Nanobody recognition of 7-carboxy-7-deazaguanine synthase

The surface that this nanobody covers on bacterial 7-carboxy-7-deazaguanine synthase consists of a beta strand, a neighbouring helix and the adjoining loops. The strand offers backbone hydrogen bonds, and both strand and helix present nonpolar side chains among charged ones. All structures here are modelled, so every effect on binding is a prediction rather than a measurement.

Target sequence: MTEIKFILSSRPDYDWAKDVIEKYGLTGKIEVLMSAAFEALAPRDLAEWILADRLNVRVQLQLHKYIWSPDTRGV

Starting binder sequence: DVQLVESGGGSVQAGGSLRLSCAASGKTFILLAMGWFRQAPGKEREGVAAGYIGGGRTYYADSVKGRFTVSLDNAENTVYLQMNSLKPEDTALYYCAAQSRALFGSLREEFVAYWGQGTQVTVSS

This is the structural model for those sequences.
């Protein structure tokens, strides 16, 4: 296991993840990823929160969900 | 690698109780959640319950709410499932699962990084 991932639906989820990362010092131990849960949280909002808090994590986008949407591509 | 060792399965009459445990062992690892799935004969495996690192958050399938209690001991990397008021429909092979991804409100096989071998729970009427 080379990474862990928080999939976040809301600001309270983000705050929980931030507290866990801080409490256990996770960014010093393992690669930490965050992503916004599709249709629950805008990726821009998540990115802005991370920048504002200067949280040392990577933001991961699930582009296939935005590109291959049935409404967009008929899949 | 991480190894999950389950215990506590067995046979019990309806209305009875069982307590499952699962300890994670191995080298350095970090798990965001540990929980339980179950598979009854002829059915797809389903999520039952999970506890999340940091405490205070849990997941339960609707069919077990109020009867099952999950707890996670982060210091020992051990998850427990207290199963009360057991019903024949709870009969299944119960799998311990450890997750490297967390999304509250769901317990999905795609988030599982490590599986236990399964422990049988049989509830007779």
């Amino acid at each position: 296991m080379t990474e862990i991932k928080f999939i976040l639906s809301s600001r309270p989820d983000y705050d929980w993840a931030k507290d866990v990362i801080e409490k256990y010092g996770l960014t010093g131990k393992i690669e930490v990823l965050m992503s916004a849960a599709f249709e629950a949280l805008a990726p821009r909002d998540l990115a802005e929160w991370i920048l504002a808090d200067r949280l040392n994590v990577r933001v991961q986008l699930q582009l296939h969900k935005y590109i291959w949407s049935p409404d967009t591509r008929g899949v | 690698d991480v190894q999950l060792v389950e215990s506590g399965g067995g046979s019990v009459q309806a209305g009875g109780s069982l307590r499952l445990s699962c300890a994670a062992s191995g080298k350095t690892f970090i798990l965001l959640a540990m929980g339980w799935f179950r598979q009854a004969p002829g059915k797809e495996r389903e999520g039952v319950a999970a506890g999340y690192i940091g405490g205070g958050r849990t997941y339960y399938a609707d069919s077990v709410k109020g009867r099952f209690t999950v707890s996670l001991d982060n210091a020992e990397n051990t998850v427990y499932l207290q199963m009360n008021s057991l019903k024949p429909e709870d009969t299944a092979l119960y799998y311990c699962a450890a997750q490297s991804r967390a999304l509250f409100g769901s317990l999905r096989e795609e988030f599982v990084a490590y599986w236990g071998q399964g422990t049988q729970v049989t509830v007779s009427s």

Numbering runs sequentially along each chain, without an antibody scheme. In the starting binder, CDR3 residues S100 and A102 form backbone hydrogen bonds to the target strand at K5 and I7. In CDR1, L32 rests on target I4 and F6, and I30 on target L26, K29 and I30. In CDR2, I53 meets target W16 and Y24, while R57 forms a salt bridge with target D13. Each trial makes one replacement in the parent, the best design so far.

The first trial makes R101Y in CDR3, and binding is expected to decrease relative to the parent. The arginine lies against target K5 despite their like charges. Tyrosine removes that apparent conflict, but the variant has no reliable pose from which to read the cause of the loss.

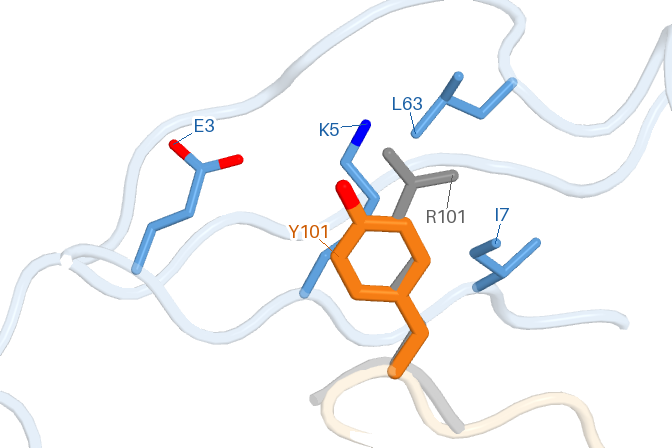
R101Y with target E3, K5, I7 and L63, showing the old side chain in gray, the new one in orange and target residues in blue. Only one of the repeated predictions is pictured each time, with dashes for its possible hydrogen bonds; only those that persist from model to model count as bonds in the text.

With Y52W in CDR2, the predicted hold on the target loosens. The tyrosine only grazes target W16. A larger ring could in principle reach further, but this variant cannot be placed with confidence, so its contacts are unknown.

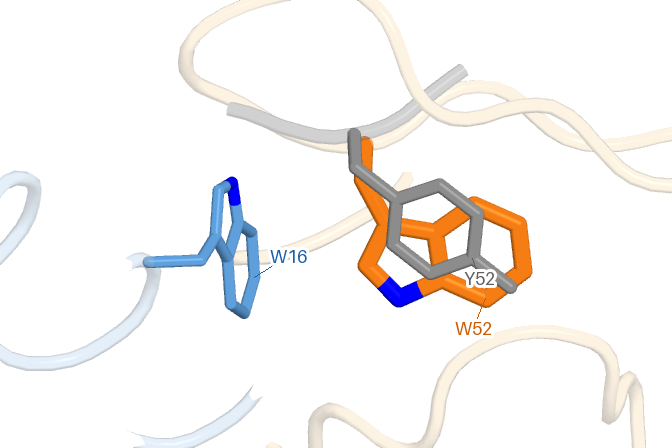
Y52W beside target W16.

The Q99F variant, altered in CDR3, is predicted to gain affinity. Neither glutamine nor phenylalanine keeps a steady contact with the target, so the contacts do not explain the gain, though an effect on loop shape is possible. Q99F is carried forward.

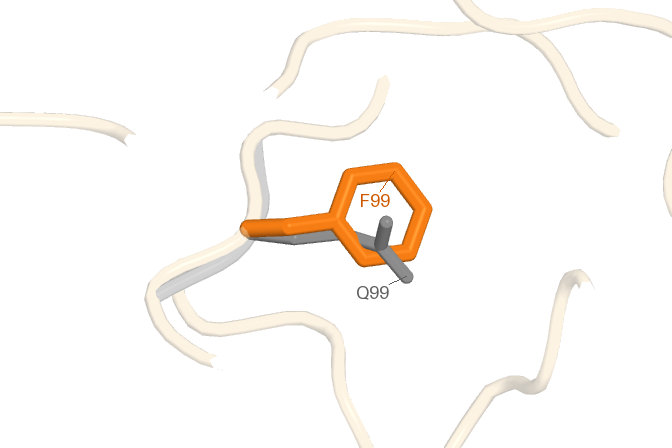
Q99F, with no target residue near enough to be drawn.

Once A113H is made in CDR3, binding is expected to decrease. Alanine scarcely reaches target M1, whereas histidine settles against it. The added contact brings no net benefit, and the parent keeps its alanine.

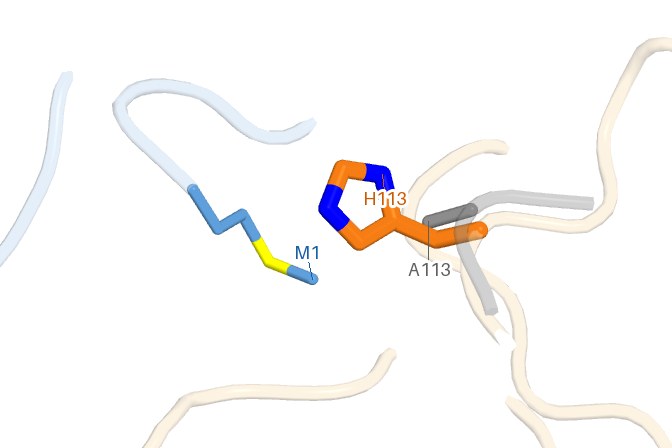
A113H beside target M1.

With Y52G, the modelled hold loosens greatly. In the current parent the tyrosine rests on W16 of the target helix. Glycine removes the ring and makes the CDR2 backbone more flexible, either of which could explain why no dependable pose emerges.

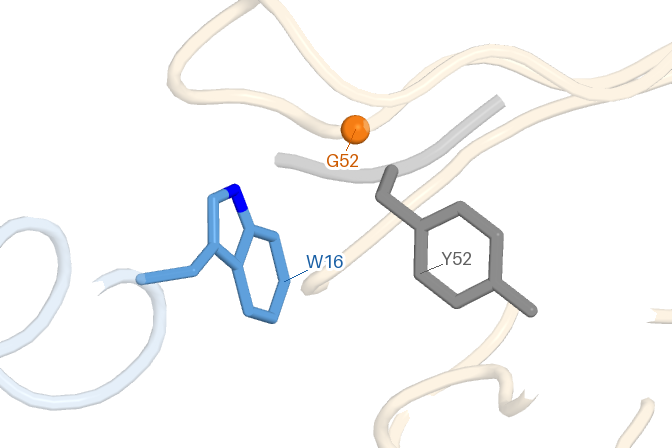
Y52G beside target W16.

The S100F variant is predicted to lose affinity. Phenylalanine preserves the backbone hydrogen bond to target K5 but gives up serine's contact with target M1. Binder I53 gains target V20, while binder I30 parts from target L26 and K29, and binder R101 from target K5. The bulky ring seems to shift packing well beyond CDR3.

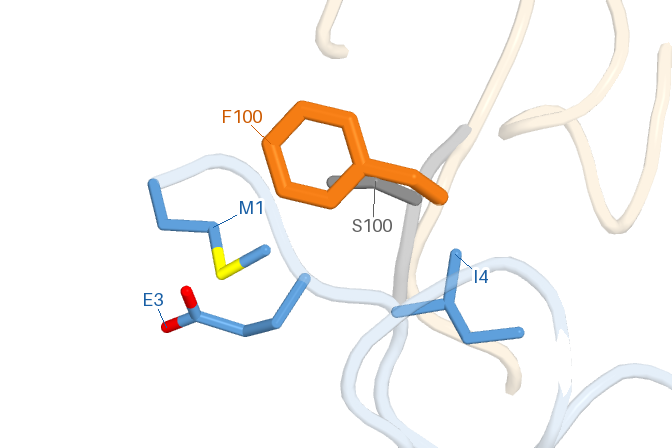
S100F with target M1, E3 and I4.

Once L32F is introduced in CDR1, binding is expected to fall sharply. Leucine fits against I4 and F6 of the target strand, whereas the variant finds no convincing placement. Phenylalanine is also nonpolar, which suggests that size and shape matter at this site.

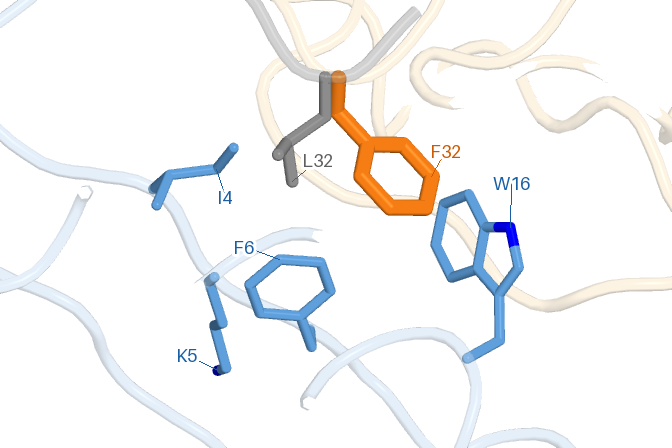
L32F with target I4, K5, F6 and W16.

With I30S in CDR1, the computed hold becomes far looser. The binder's isoleucine sits among target I4, L26, K29 and I30, a largely aliphatic patch. Serine is probably too short and polar to cover it, although the variant's pose is too uncertain to confirm this.

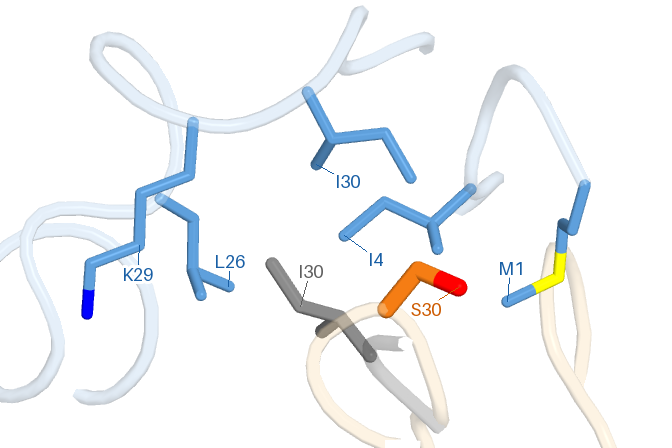
I30S, laid onto the earlier design's pose, with target M1, I4, L26, K29 and I30.

The R101F variant is predicted to lose a great deal of affinity. Arginine lies along target K5, and phenylalanine, like tyrosine before it, leaves the complex without a trustworthy arrangement. Together the results suggest that a flexible, polar side chain suits this position better than a rigid ring.

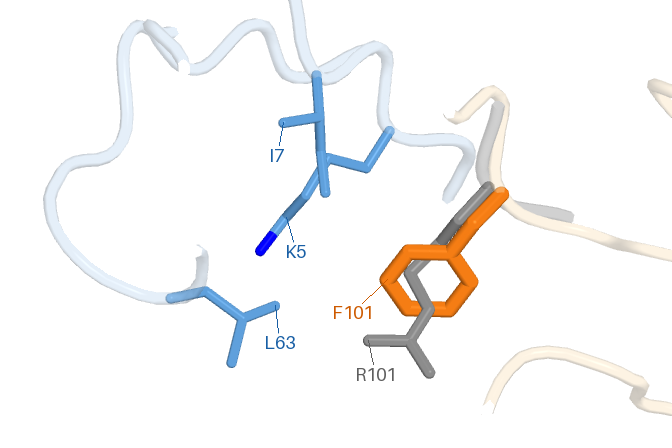
R101F with target K5, I7 and L63.

Once Y52R is made, binding is expected to decrease steeply. The aromatic contact with target W16 is exchanged for a long cationic side chain. Arginine can stack on tryptophan in other settings, but here no well-defined complex supports such a pairing.

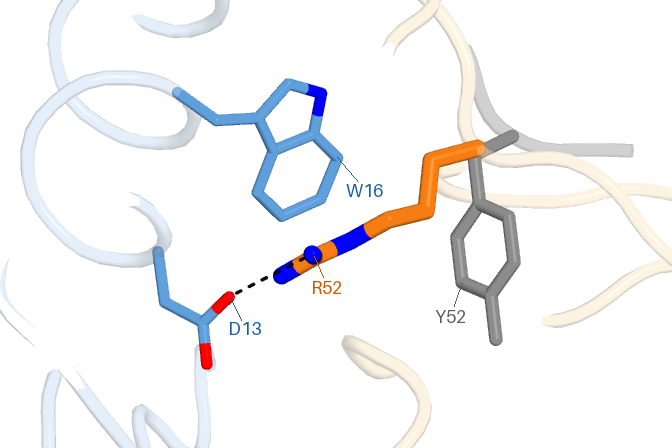
Y52R with target D13 and W16.

With G54D in CDR2, the predicted hold loosens. Glycine only brushes target V20, K23 and Y24, while aspartate touches target W16 and hydrogen-bonds to it. Binder I53 adds contact with target V20 and a backbone hydrogen bond to target Y24. However, binder I30 trades target L26 and K29 for T2, and binder R101 leaves target K5. These losses, or the cost of partly burying a charge, may outweigh the new bonds.

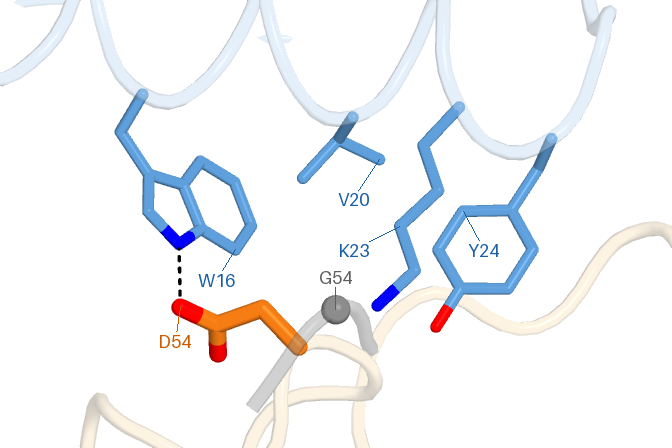
G54D with target W16, V20, K23 and Y24.

The A113Q variant is predicted to lose affinity. Alanine's faint contact with target M1 gives way to no lasting contact at all. Since histidine reaches M1 and also fares worse, the preference for alanine may arise within the binder's own loop.

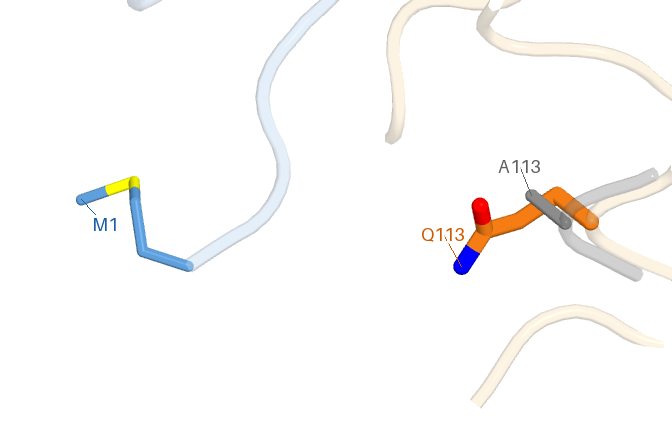
A113Q beside target M1.

Once F104G is introduced in CDR3, binding is expected to drop far below that of the parent. Phenylalanine leans on D13 of the target helix, and without it the binder has no reliable position. Lost packing and a more mobile loop are both plausible causes.

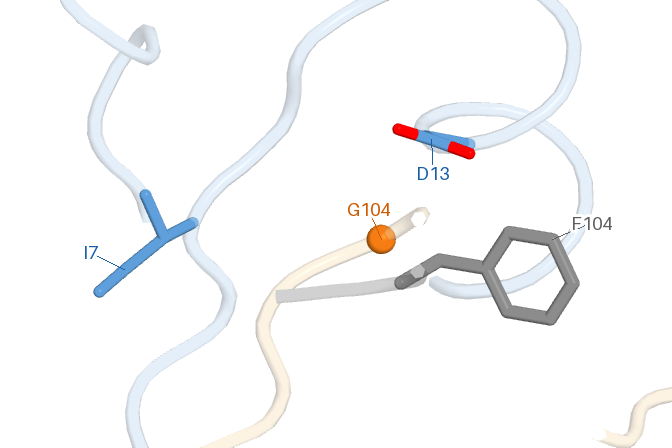
F104G with target I7 and D13.

With Y52W, now tried in the parent carrying Q99F, the modelled hold again loosens. Tryptophan lies against target W16 as tyrosine does, but binder R101 loses its contact with target K5. Given the glycine and arginine results, this position appears to favor a ring of about tyrosine's size.

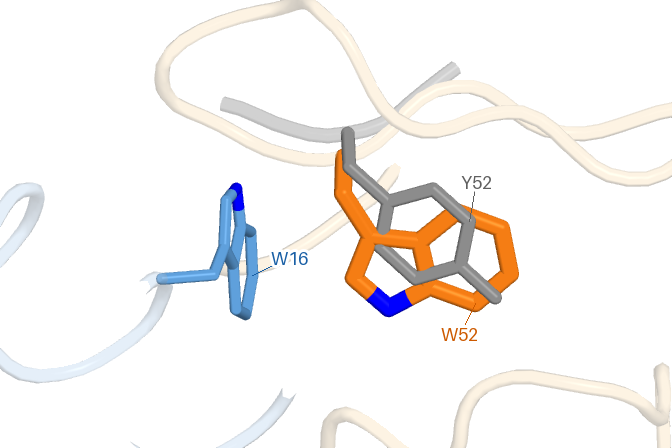
Y52W with target W16.

The F104L variant is predicted to gain affinity. Leucine retains the contact with target D13 and also reaches target W16, which phenylalanine does not steadily do in the parent. Set beside the glycine result, this suggests that the site needs nonpolar bulk and accommodates a branched chain better than a flat ring. F104L joins Q99F in the parent.

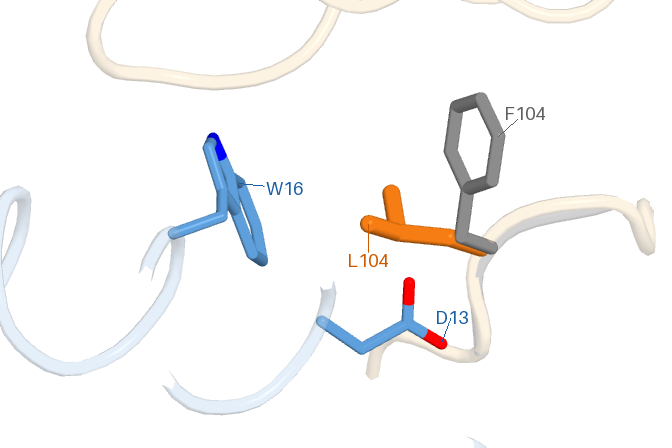
F104L with target D13 and W16.

Once L32P is made, binding is expected to decrease greatly. Proline keeps leucine's contact with target I4 but loses target F6. New contacts from binder I53 to target W16 and V20, and from binder R101 to target I7, do not compensate. Proline probably underfills the site and may also distort CDR1.

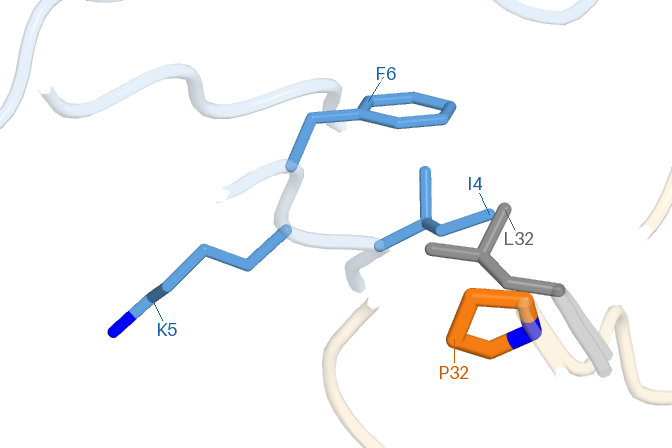
L32P with target I4, K5 and F6.

With A102V in CDR3, the predicted hold tightens. Valine preserves the backbone hydrogen bonds to target K5 and I7 and adds packing against target F6 and W16, while binder I53 gains target V20. Its branched side chain suits an extended backbone and appears to fill space between the target's strand and helix. A102V is carried forward.

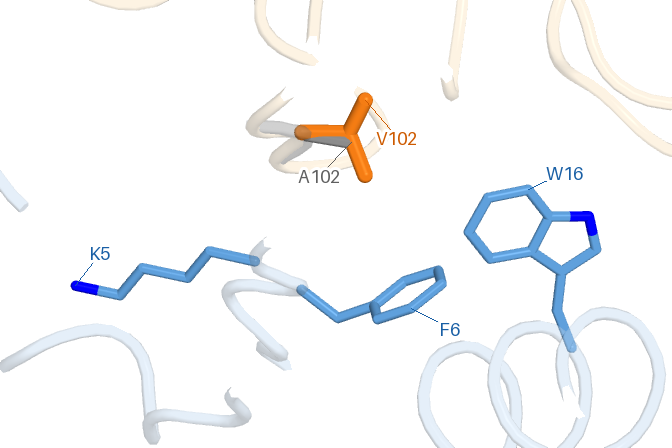
A102V with target K5, F6 and W16.

The L103D variant, altered at the next CDR3 position, is predicted to lose affinity. Both leucine and aspartate touch target I7, so the difference probably lies in chemistry. A carboxylate beside isoleucine sheds some of its water and receives no polar partner from that side chain.

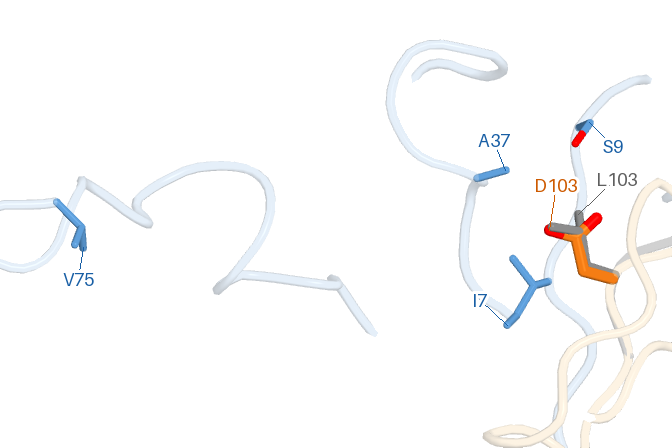
L103D with target I7, S9, A37 and V75.

Once L32W is introduced, binding is expected to fall steeply. Tryptophan keeps target I4 but exchanges target F6 for target L26 and I30. Meanwhile binder I30 loses target I30, binder I53 loses target V20, and binder V102 loses target F6. The large ring seems to displace its neighbours, consistent with a site that fits leucine closely.

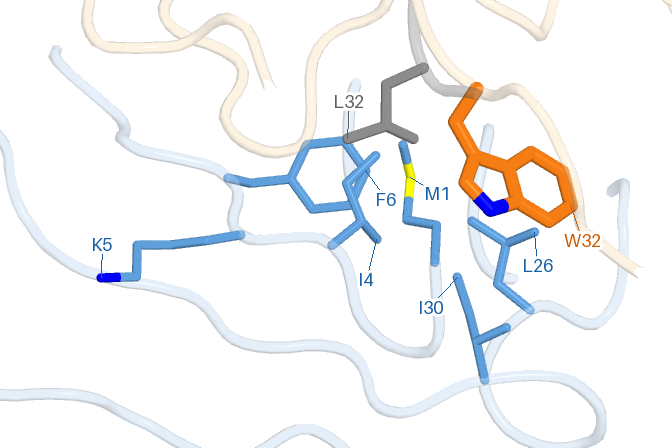
L32W with target M1, I4, K5, F6, L26 and I30.

The best design overall carries Q99F, F104L and A102V. It is predicted to bind far better than the starting nanobody, and its interface is modelled with confidence.

Final binder sequence: DVQLVESGGGSVQAGGSLRLSCAASGKTFILLAMGWFRQAPGKEREGVAAGYIGGGRTYYADSVKGRFTVSLDNAENTVYLQMNSLKPEDTALYYCAAFSRVLLGSLREEFVAYWGQGTQVTVSS

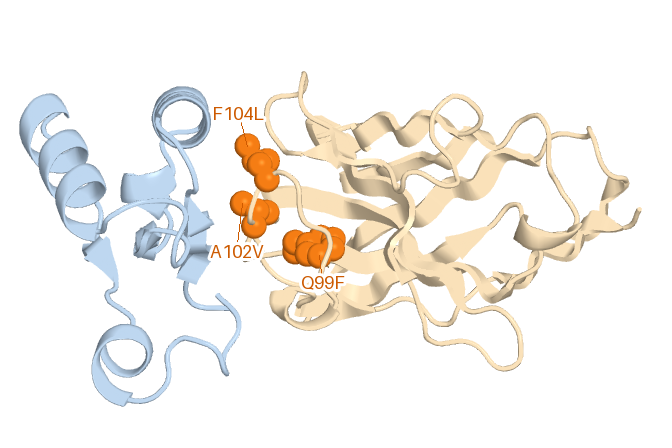
The final complex, with the target in pale blue, the binder in pale orange and the side chains changed by Q99F, A102V and F104L as orange spheres.

For this target, the predictions favor a CDR3 that pairs with the strand at target K5 and I7 through the backbone of binder positions 100 and 102. Moderately sized aliphatic side chains surround that pairing: V102 against target F6 and W16, L103 against target I7, and L104 against target D13 and W16. CDR1 supplies the same chemistry, with L32 on target I4 and F6 and binder I30 on the patch around target L26. Along the helix, binder Y52 is preferred against target W16, while the salt bridge from binder R57 to target D13 and the hydrogen bond from framework N74 to target Y24 persist untested. Binder F99 is favored without any steady target contact.

The predictions argue against aromatic rings at binder positions 32, 100 and 101, proline at 32, serine at 30, aspartate at 54 or 103, and glycine at 52 or 104. They also disfavor tryptophan or arginine at 52 and histidine or glutamine at 113. What they favor most consistently is a close nonpolar fit that leaves the backbone pairing and neighbouring contacts intact.